Student: The target is a Wadjet protein JetD C-terminal domain-containing protein from Enterocloster clostridioformis: MNAPLECIIRKCEIHLERVLSSIRTSCGTTYLHTGDLDYGGVKIFQYIKKRIFPNLQPYLMDTQTHEQYKAYSEPIETSKLEKLQRTTEPLLQPLIDKICAEKQVIEQESFLF

The starting design is a 75-residue minibinder: MSEELEKKIEKLLRVMREIRKAKSYKEIEEIIKKNGITHAVIDKESGSVNIALPDKESNIFIMSYSSKSKKKFNQ

Predicted starting complex, target first:
């Protein structure tokens, strides 16, 4: 018997919040988030932290990781750069600033190299 | 980083590598099931794929991928 799969294909963010909330645990649990080092990854982090897990902490989403995997970086799209320049997120701000200054993004699968 | 956490992250990264190669949302769902992932959300509207490995001891690790560039695979 397969374990329950909460893989839901939906058109709105509210459903994402409900599914992720089903894995909430008691106090003392650390919630770590890793995503792409780009605008999309920052937005997903913000959504999860604001709506689901207020104590979410980034992992491998910092300037050190961005510098370490810089060889795998790609130019950021202009529209994404503009959105990122308007984004404020204290836990990710050093990363955001570095991406905006260097105009380079990195997909998280690069961390396997 | 603990050795246990590193192994969980490596597993999630390997699953995400397969997901990034997928050509449909159904294929993504199959990859998730094949790898024993029990907590996942595929959100076609935002283009995000989110997988979690609940840690029975201290950590819930959430790895997220935005697939906006792959939006509207096979519908």
């Amino acid at each position: 018997m397969n374990a329950p799969l909460e893989c839901i294909i939906r058109k709105c963010e509210i459903h994402l919040e409900r599914v992720l909330s089903s894995i909430r645990t008691s106090c003392g649990t650390t919630y770590l988030h890793t995503g792409d080092l780009d605008y999309g990854g920052v937005k997903i982090f913000q959504y999860i932290k604001k709506r689901i897990f207020p104590n979410l902490q980034p992992y491998l989403m910092d300037t050190q990781t961005h510098e370490q995997y810089k060889a795998y970086s790609e130019p950021i799209e202009t529209s994404k750069l503009e959105k990122l320049q308007r984004t404020t997120e204290p836990l990710l701000q050093p990363l955001i600033d570095k991406i905006c200054a260097e105009k380079q993004v990195i997909e998280q699968e690069s961390f396997l190299f | 980083m603990s050795e246990e956490l590193e192994k969980k992250i490596e597993k999630l990264l390997r699953v995400m590598r397969e997901i990034r190669k997928a050509k449909s949302y159904k294929e993504i769902e199959e990859i998730i099931k094949k790898n024993g992932i029990t907590h996942a959300v595929i959100d076609k509207e935002s283009g995000s794929v989110n997988i979690a490995l609940p840690d029975k001891e201290s950590n819930i690790f959430i790895m997220s991928y935005s697939s906006k560039s792959k939006k509207k695979f096979n519908q």

What does the site look like?

Tutor: The target offers a strand from Thr30 to Thr34, hydrophobic helix residues such as Leu16, Leu20, Ile44 and Leu112, and the acidic Asp36, Glu107 and Glu109. All structures and binding outcomes here are computed predictions, not measurements. The starting design has no reliable placement on the target.

Student: What does p.Val41Ala, in the binder's first strand, do in the first round?

Tutor: It gives a predicted gain and becomes the working design. The binder now adopts a defined pose, with Ala41 against target Leu16, Val19 and Leu20. Branched valine is probably too bulky where a methyl group fits.

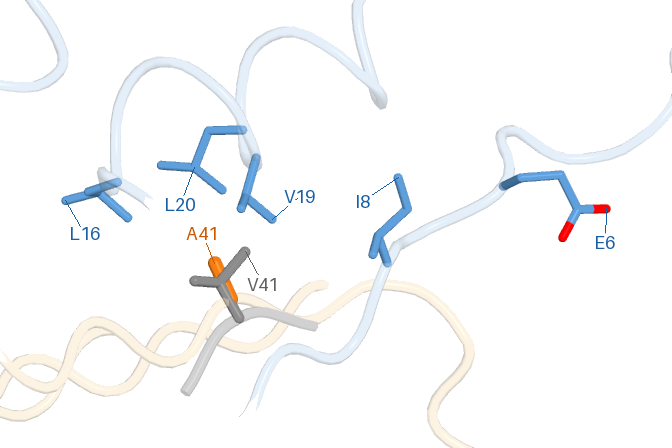
Binder p.Val41Ala, with the old side chain gray, the new one orange, and target residues including Leu16, Val19 and Leu20 blue. These views use one predicted model apiece and draw its polar contacts as dashes; some don't hold up in repeat predictions, and the text doesn't count them.

Student: What about p.Glu29Leu, in the second helix, with p.Ala41Val?

Tutor: Predicted binding is reduced, so both are dropped. Binder Glu29 touches target Ile9 beforehand, but the variant has no dependable pose. Restoring valine could explain this, though the leucine's effect cannot be separated.

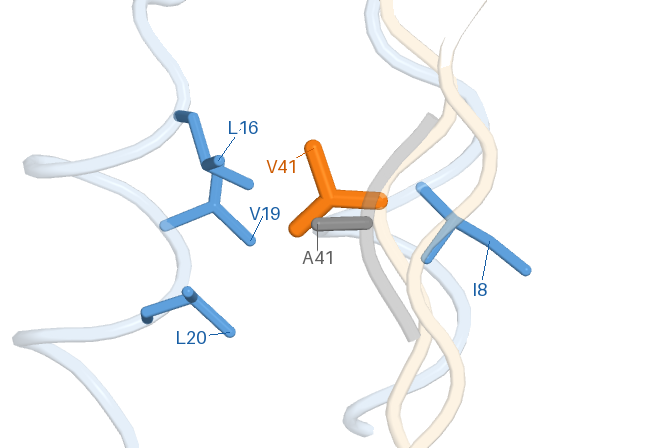
Binder p.Ala41Val with target Ile8, Leu16, Val19 and Leu20.

Student: And p.Asp43Gly with p.Phe61Asp, in the first and third strands?

Tutor: That is a predicted loss, and neither stays. In the working design, Asp43 rests on target Leu16 and Phe61 on target Leu32; the variant cannot be placed reliably. Glycine may loosen its strand, and aspartate is a poor partner for leucine.

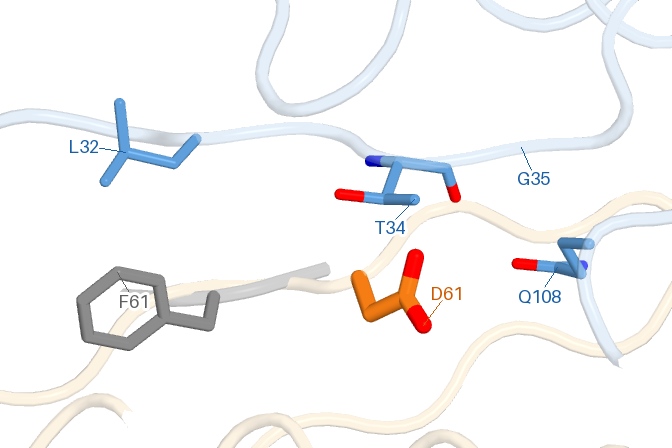
Binder p.Phe61Asp, laid onto the earlier pose, with target Leu32, Thr34 and Gln108.

Student: How does p.Ile60Val fare in the third strand?

Tutor: Predicted affinity rises, and it is kept. Both residues pack against target Tyr31 and pair their backbones with target Thr30 and Leu32, as neighboring strands do in a sheet. Valine also contacts target Ile23, so the shorter side chain may seat better.

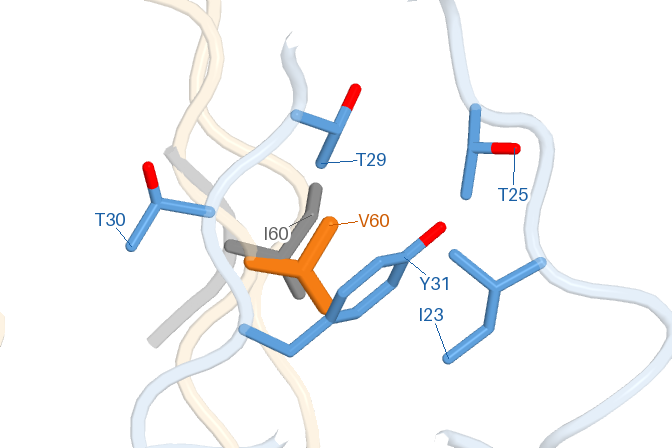
Binder p.Ile60Val with target Ile23, Thr30 and Tyr31.

Student: What comes of p.Phe61Ala and p.Ser64Leu, along that strand?

Tutor: A large predicted loss, so both are discarded. Binder Phe61 covers target Leu32 and Tyr59, while binder Ser64 hydrogen-bonds to target His33, Thr34 and Gln108, the latter two through its backbone. No convincing pose survives. Removing the ring, crowding the serine's space, or both could be responsible.

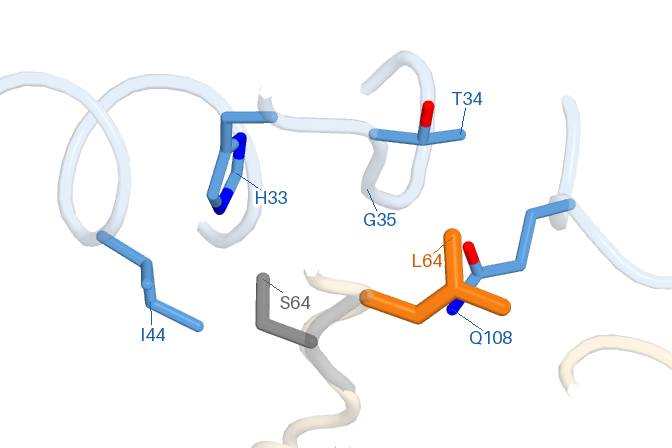
Binder p.Ser64Leu, laid onto the earlier pose, with target His33, Thr34, Ile44 and Gln108.

Student: What about p.Leu13Met in the first helix?

Tutor: It is predicted to diminish binding, so leucine stays. Binder Leu13 nestles against target Gln108, Phe111 and Leu112, whereas methionine retains only Leu112. Branched leucine seems to fill this patch better, and the contacts gained elsewhere apparently do not compensate.

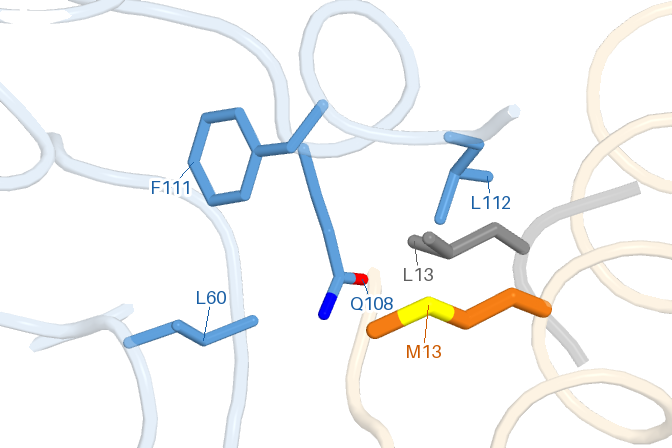
Binder p.Leu13Met with target Gln108, Phe111 and Leu112.

Student: And p.His39Tyr with p.Pro54Gln, in the first and second strands?

Tutor: Predicted binding is improved, and both join the working design. Tyrosine lies against target Ile23, as histidine does. Proline only grazes that residue, while glutamine hydrogen-bonds to the backbone of target Arg24, something proline has no donor for. Binder Lys70 also gains a salt bridge to target Glu107. Neither mutation can take sole credit.

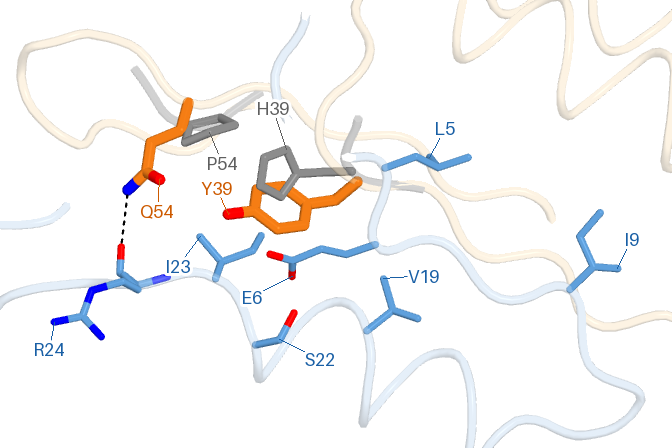
Binder p.His39Tyr and p.Pro54Gln with target Val19, Ser22, Ile23 and Arg24.

Student: What happens with p.Thr38Phe, in a loop, and p.Asn59Met, in the third strand?

Tutor: Predicted affinity falls sharply, and the pair is rejected. Binder Thr38 has no lasting target contact, but Asn59 hydrogen-bonds to target Thr30. The variant lacks a reliable pose, perhaps because methionine cannot replace that bond, although phenylalanine may also disturb the loop.

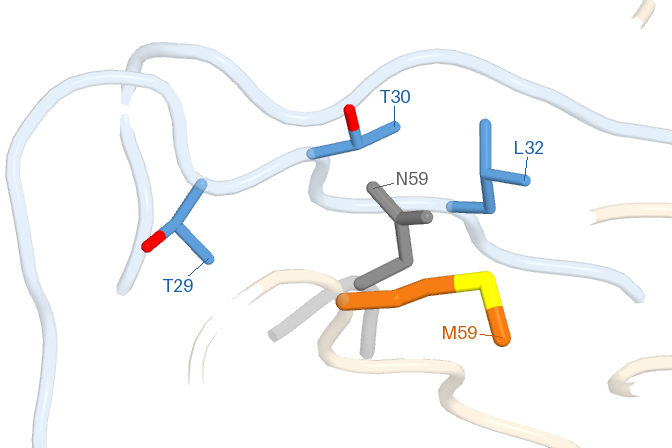
Binder p.Asn59Met with target Thr29, Thr30 and Leu32.

Student: How about p.Arg20Lys in the first helix and p.Ile62His in the third strand?

Tutor: Together they are predicted to be severely damaging, so neither is kept. Binder Arg20 forms salt bridges with target Asp36 and Glu107. Binder Ile62 pairs with the target strand and packs against target His33, Ile48 and Phe53. Afterward the placement is uncertain. Polar histidine probably suits that largely hydrophobic pocket poorly, and lysine may bridge the acids less well.

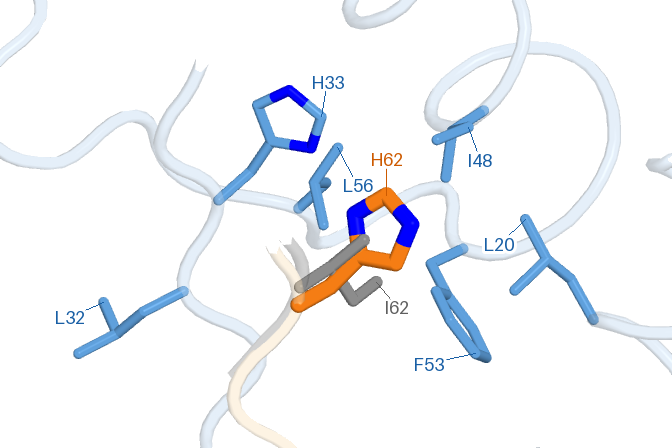
Binder p.Ile62His with target Leu20, His33, Ile48 and Phe53.

Student: What does the round with p.Ile32Leu, in the second helix, and p.Ser64Thr show?

Tutor: A predicted loss, leaving the working design as it is. Binder Leu32 gains a contact with target Ile9, but the pose shifts. Threonine hydrogen-bonds to target Thr34 and Gln108 yet loses serine's contacts with target His33 and Ile44, and binder Ile62 leaves target Ile48. Threonine's extra methyl may crowd the strand pairing.

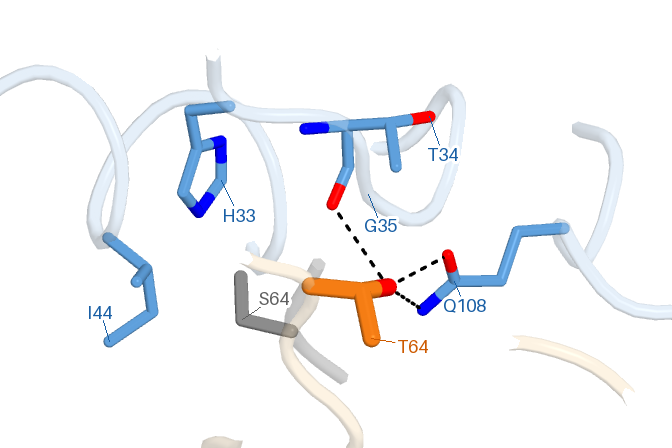
Binder p.Ser64Thr with target His33, Thr34, Ile44 and Gln108.

Student: And p.Arg14Glu in the first helix?

Tutor: Predicted affinity falls, so arginine remains. Glutamate packs against target Leu112, which arginine merely brushes, but binder Leu13 loses target Gln108 and Phe111, and binder Ser64 loses its backbone bond to that glutamine. The charge reversal may nudge the helix, costing more than the new contact returns.

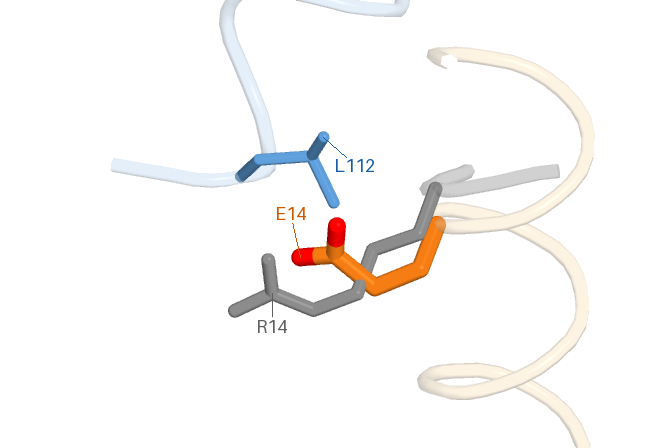
Binder p.Arg14Glu with target Leu112.

Student: What about p.Thr38Lys in the loop and p.Ser58Gly in the third strand?

Tutor: The pair is predicted to be advantageous and is carried forward. Their own contacts do not explain why: binder position 38 still has no steady partner, and position 58 only skims the target. The effect may be indirect, since binder Asn59 adds packing and a hydrogen bond to target Thr30, and binder Leu5 reaches target Leu32.

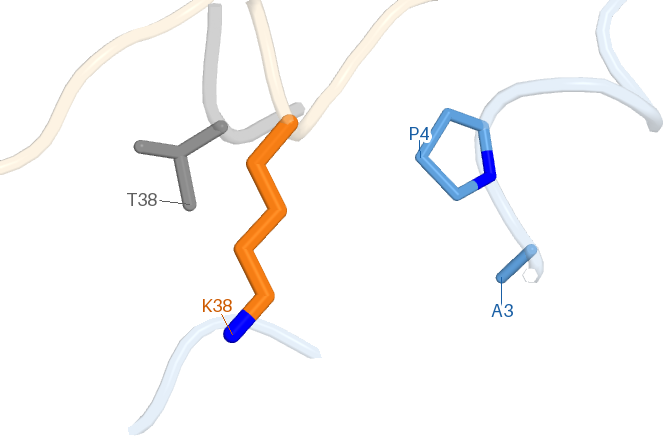
Binder p.Thr38Lys with target Ala3 and Pro4.

Student: How do p.Arg20Tyr and the loop mutation p.Glu45Lys fare?

Tutor: Predicted binding is reduced, and both are set aside. Tyrosine contacts target Glu109 and Phe113 but gives up arginine's salt bridges to target Asp36, Glu107 and Glu109. Binder position 45 has no steady contact either way, so the lost charge pairing is the likelier cause.

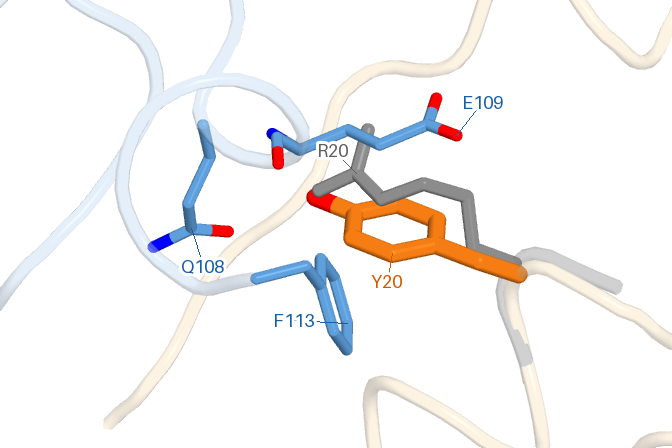
Binder p.Arg20Tyr, with the old binder laid onto the new pose, and target Gln108, Glu109 and Phe113.

Student: And p.Met63Leu with p.Ser64Asn, in the third strand?

Tutor: They are predicted to diminish binding greatly, so neither stays. Leucine preserves methionine's contacts with target Thr34 and Gln108. Asparagine keeps the backbone pairing with target Thr34 but loses serine's bonds to target His33 and Gln108. That points toward binder position 64, without isolating it.

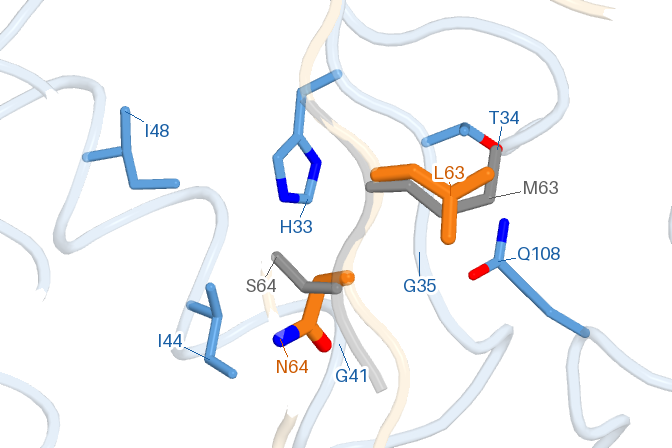
Binder p.Ser64Asn and p.Met63Leu with target His33, Thr34, Ile44 and Gln108.

Student: What follows from p.Glu29Tyr in the second helix and p.Ser46Lys in a loop?

Tutor: A predicted gain, and both enter the working design. Neither old residue has a steady target contact at this stage. Tyrosine now lies against target Leu5, and lysine forms a salt bridge with target Glu13. Either the added hydrophobic surface or the charge pairing could help.

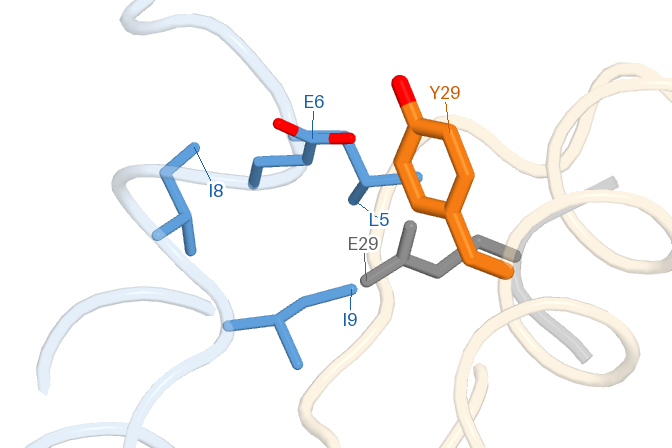
Binder p.Glu29Tyr with target Leu5, Glu6, Ile8 and Ile9.

Student: What about p.Ser48Glu and p.Ser66Leu, in the second and third strands?

Tutor: They are predicted to boost binding and are kept. The longer glutamate packs against target Ile44, which serine only grazes, while leucine just brushes target Gly40 and Ile44. Better coverage there may outweigh the lost contacts of binder Arg20 with target Glu109 and binder Tyr29 with target Leu5.

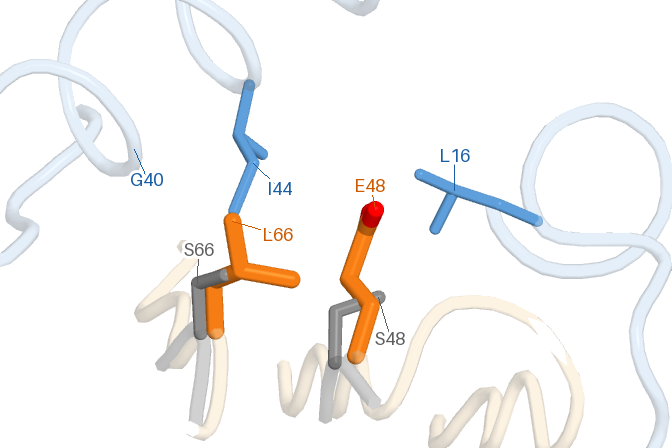
Binder p.Ser66Leu and p.Ser48Glu with target Leu16, Gly40 and Ile44.

Student: Which design is best overall?

Tutor: This working design, which has a confidently modeled interface and far better predicted binding than the start: MSEELEKKIEKLLRVMREIRKAKSYKEIYEIIKKNGIKYAAIDKEKGEVNIALQDKEGNVFIMSYLSKSKKKFNQ

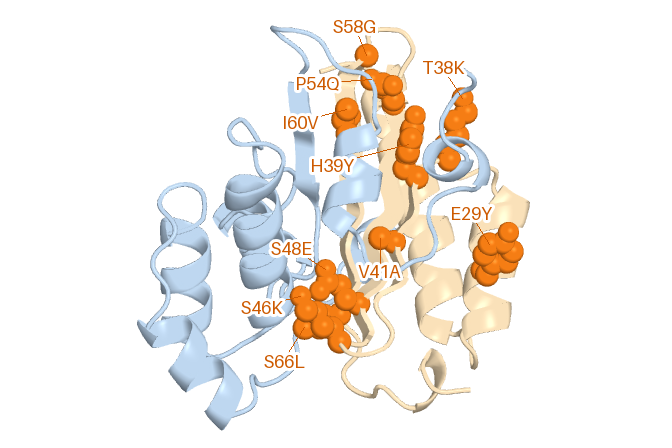
The final complex, with the target pale blue, the binder pale orange, and side chains that differ from the start as orange spheres.

Student: So what does this target want from a binder?

Tutor: The predictions favor a binder strand that pairs with target Thr30 to Thr34. Along it, they favor hydrogen-bonding Asn59, compact Val60, aromatic Phe61 over target Leu32, hydrophobic Ile62 against target Leu20, Ile48 and Phe53, and small, polar Ser64 beside target His33.

Around that strand, they favor a small side chain at binder position 41 facing target Leu16, leucine at 13 against target Phe111 and Leu112, and arginine at 20 for target Asp36 and Glu107. Binder Tyr39, Glu48 and Gln54 extend the interface, though each arrives with another mutation.

They disfavor valine at binder position 41, methionine at 13 and glutamate at 14. With less certainty, because those mutations come in pairs, they also argue against enlarging binder Ser64, making positions 61 or 62 polar, or removing the hydrogen bonding at 59 or the positive charge at 20.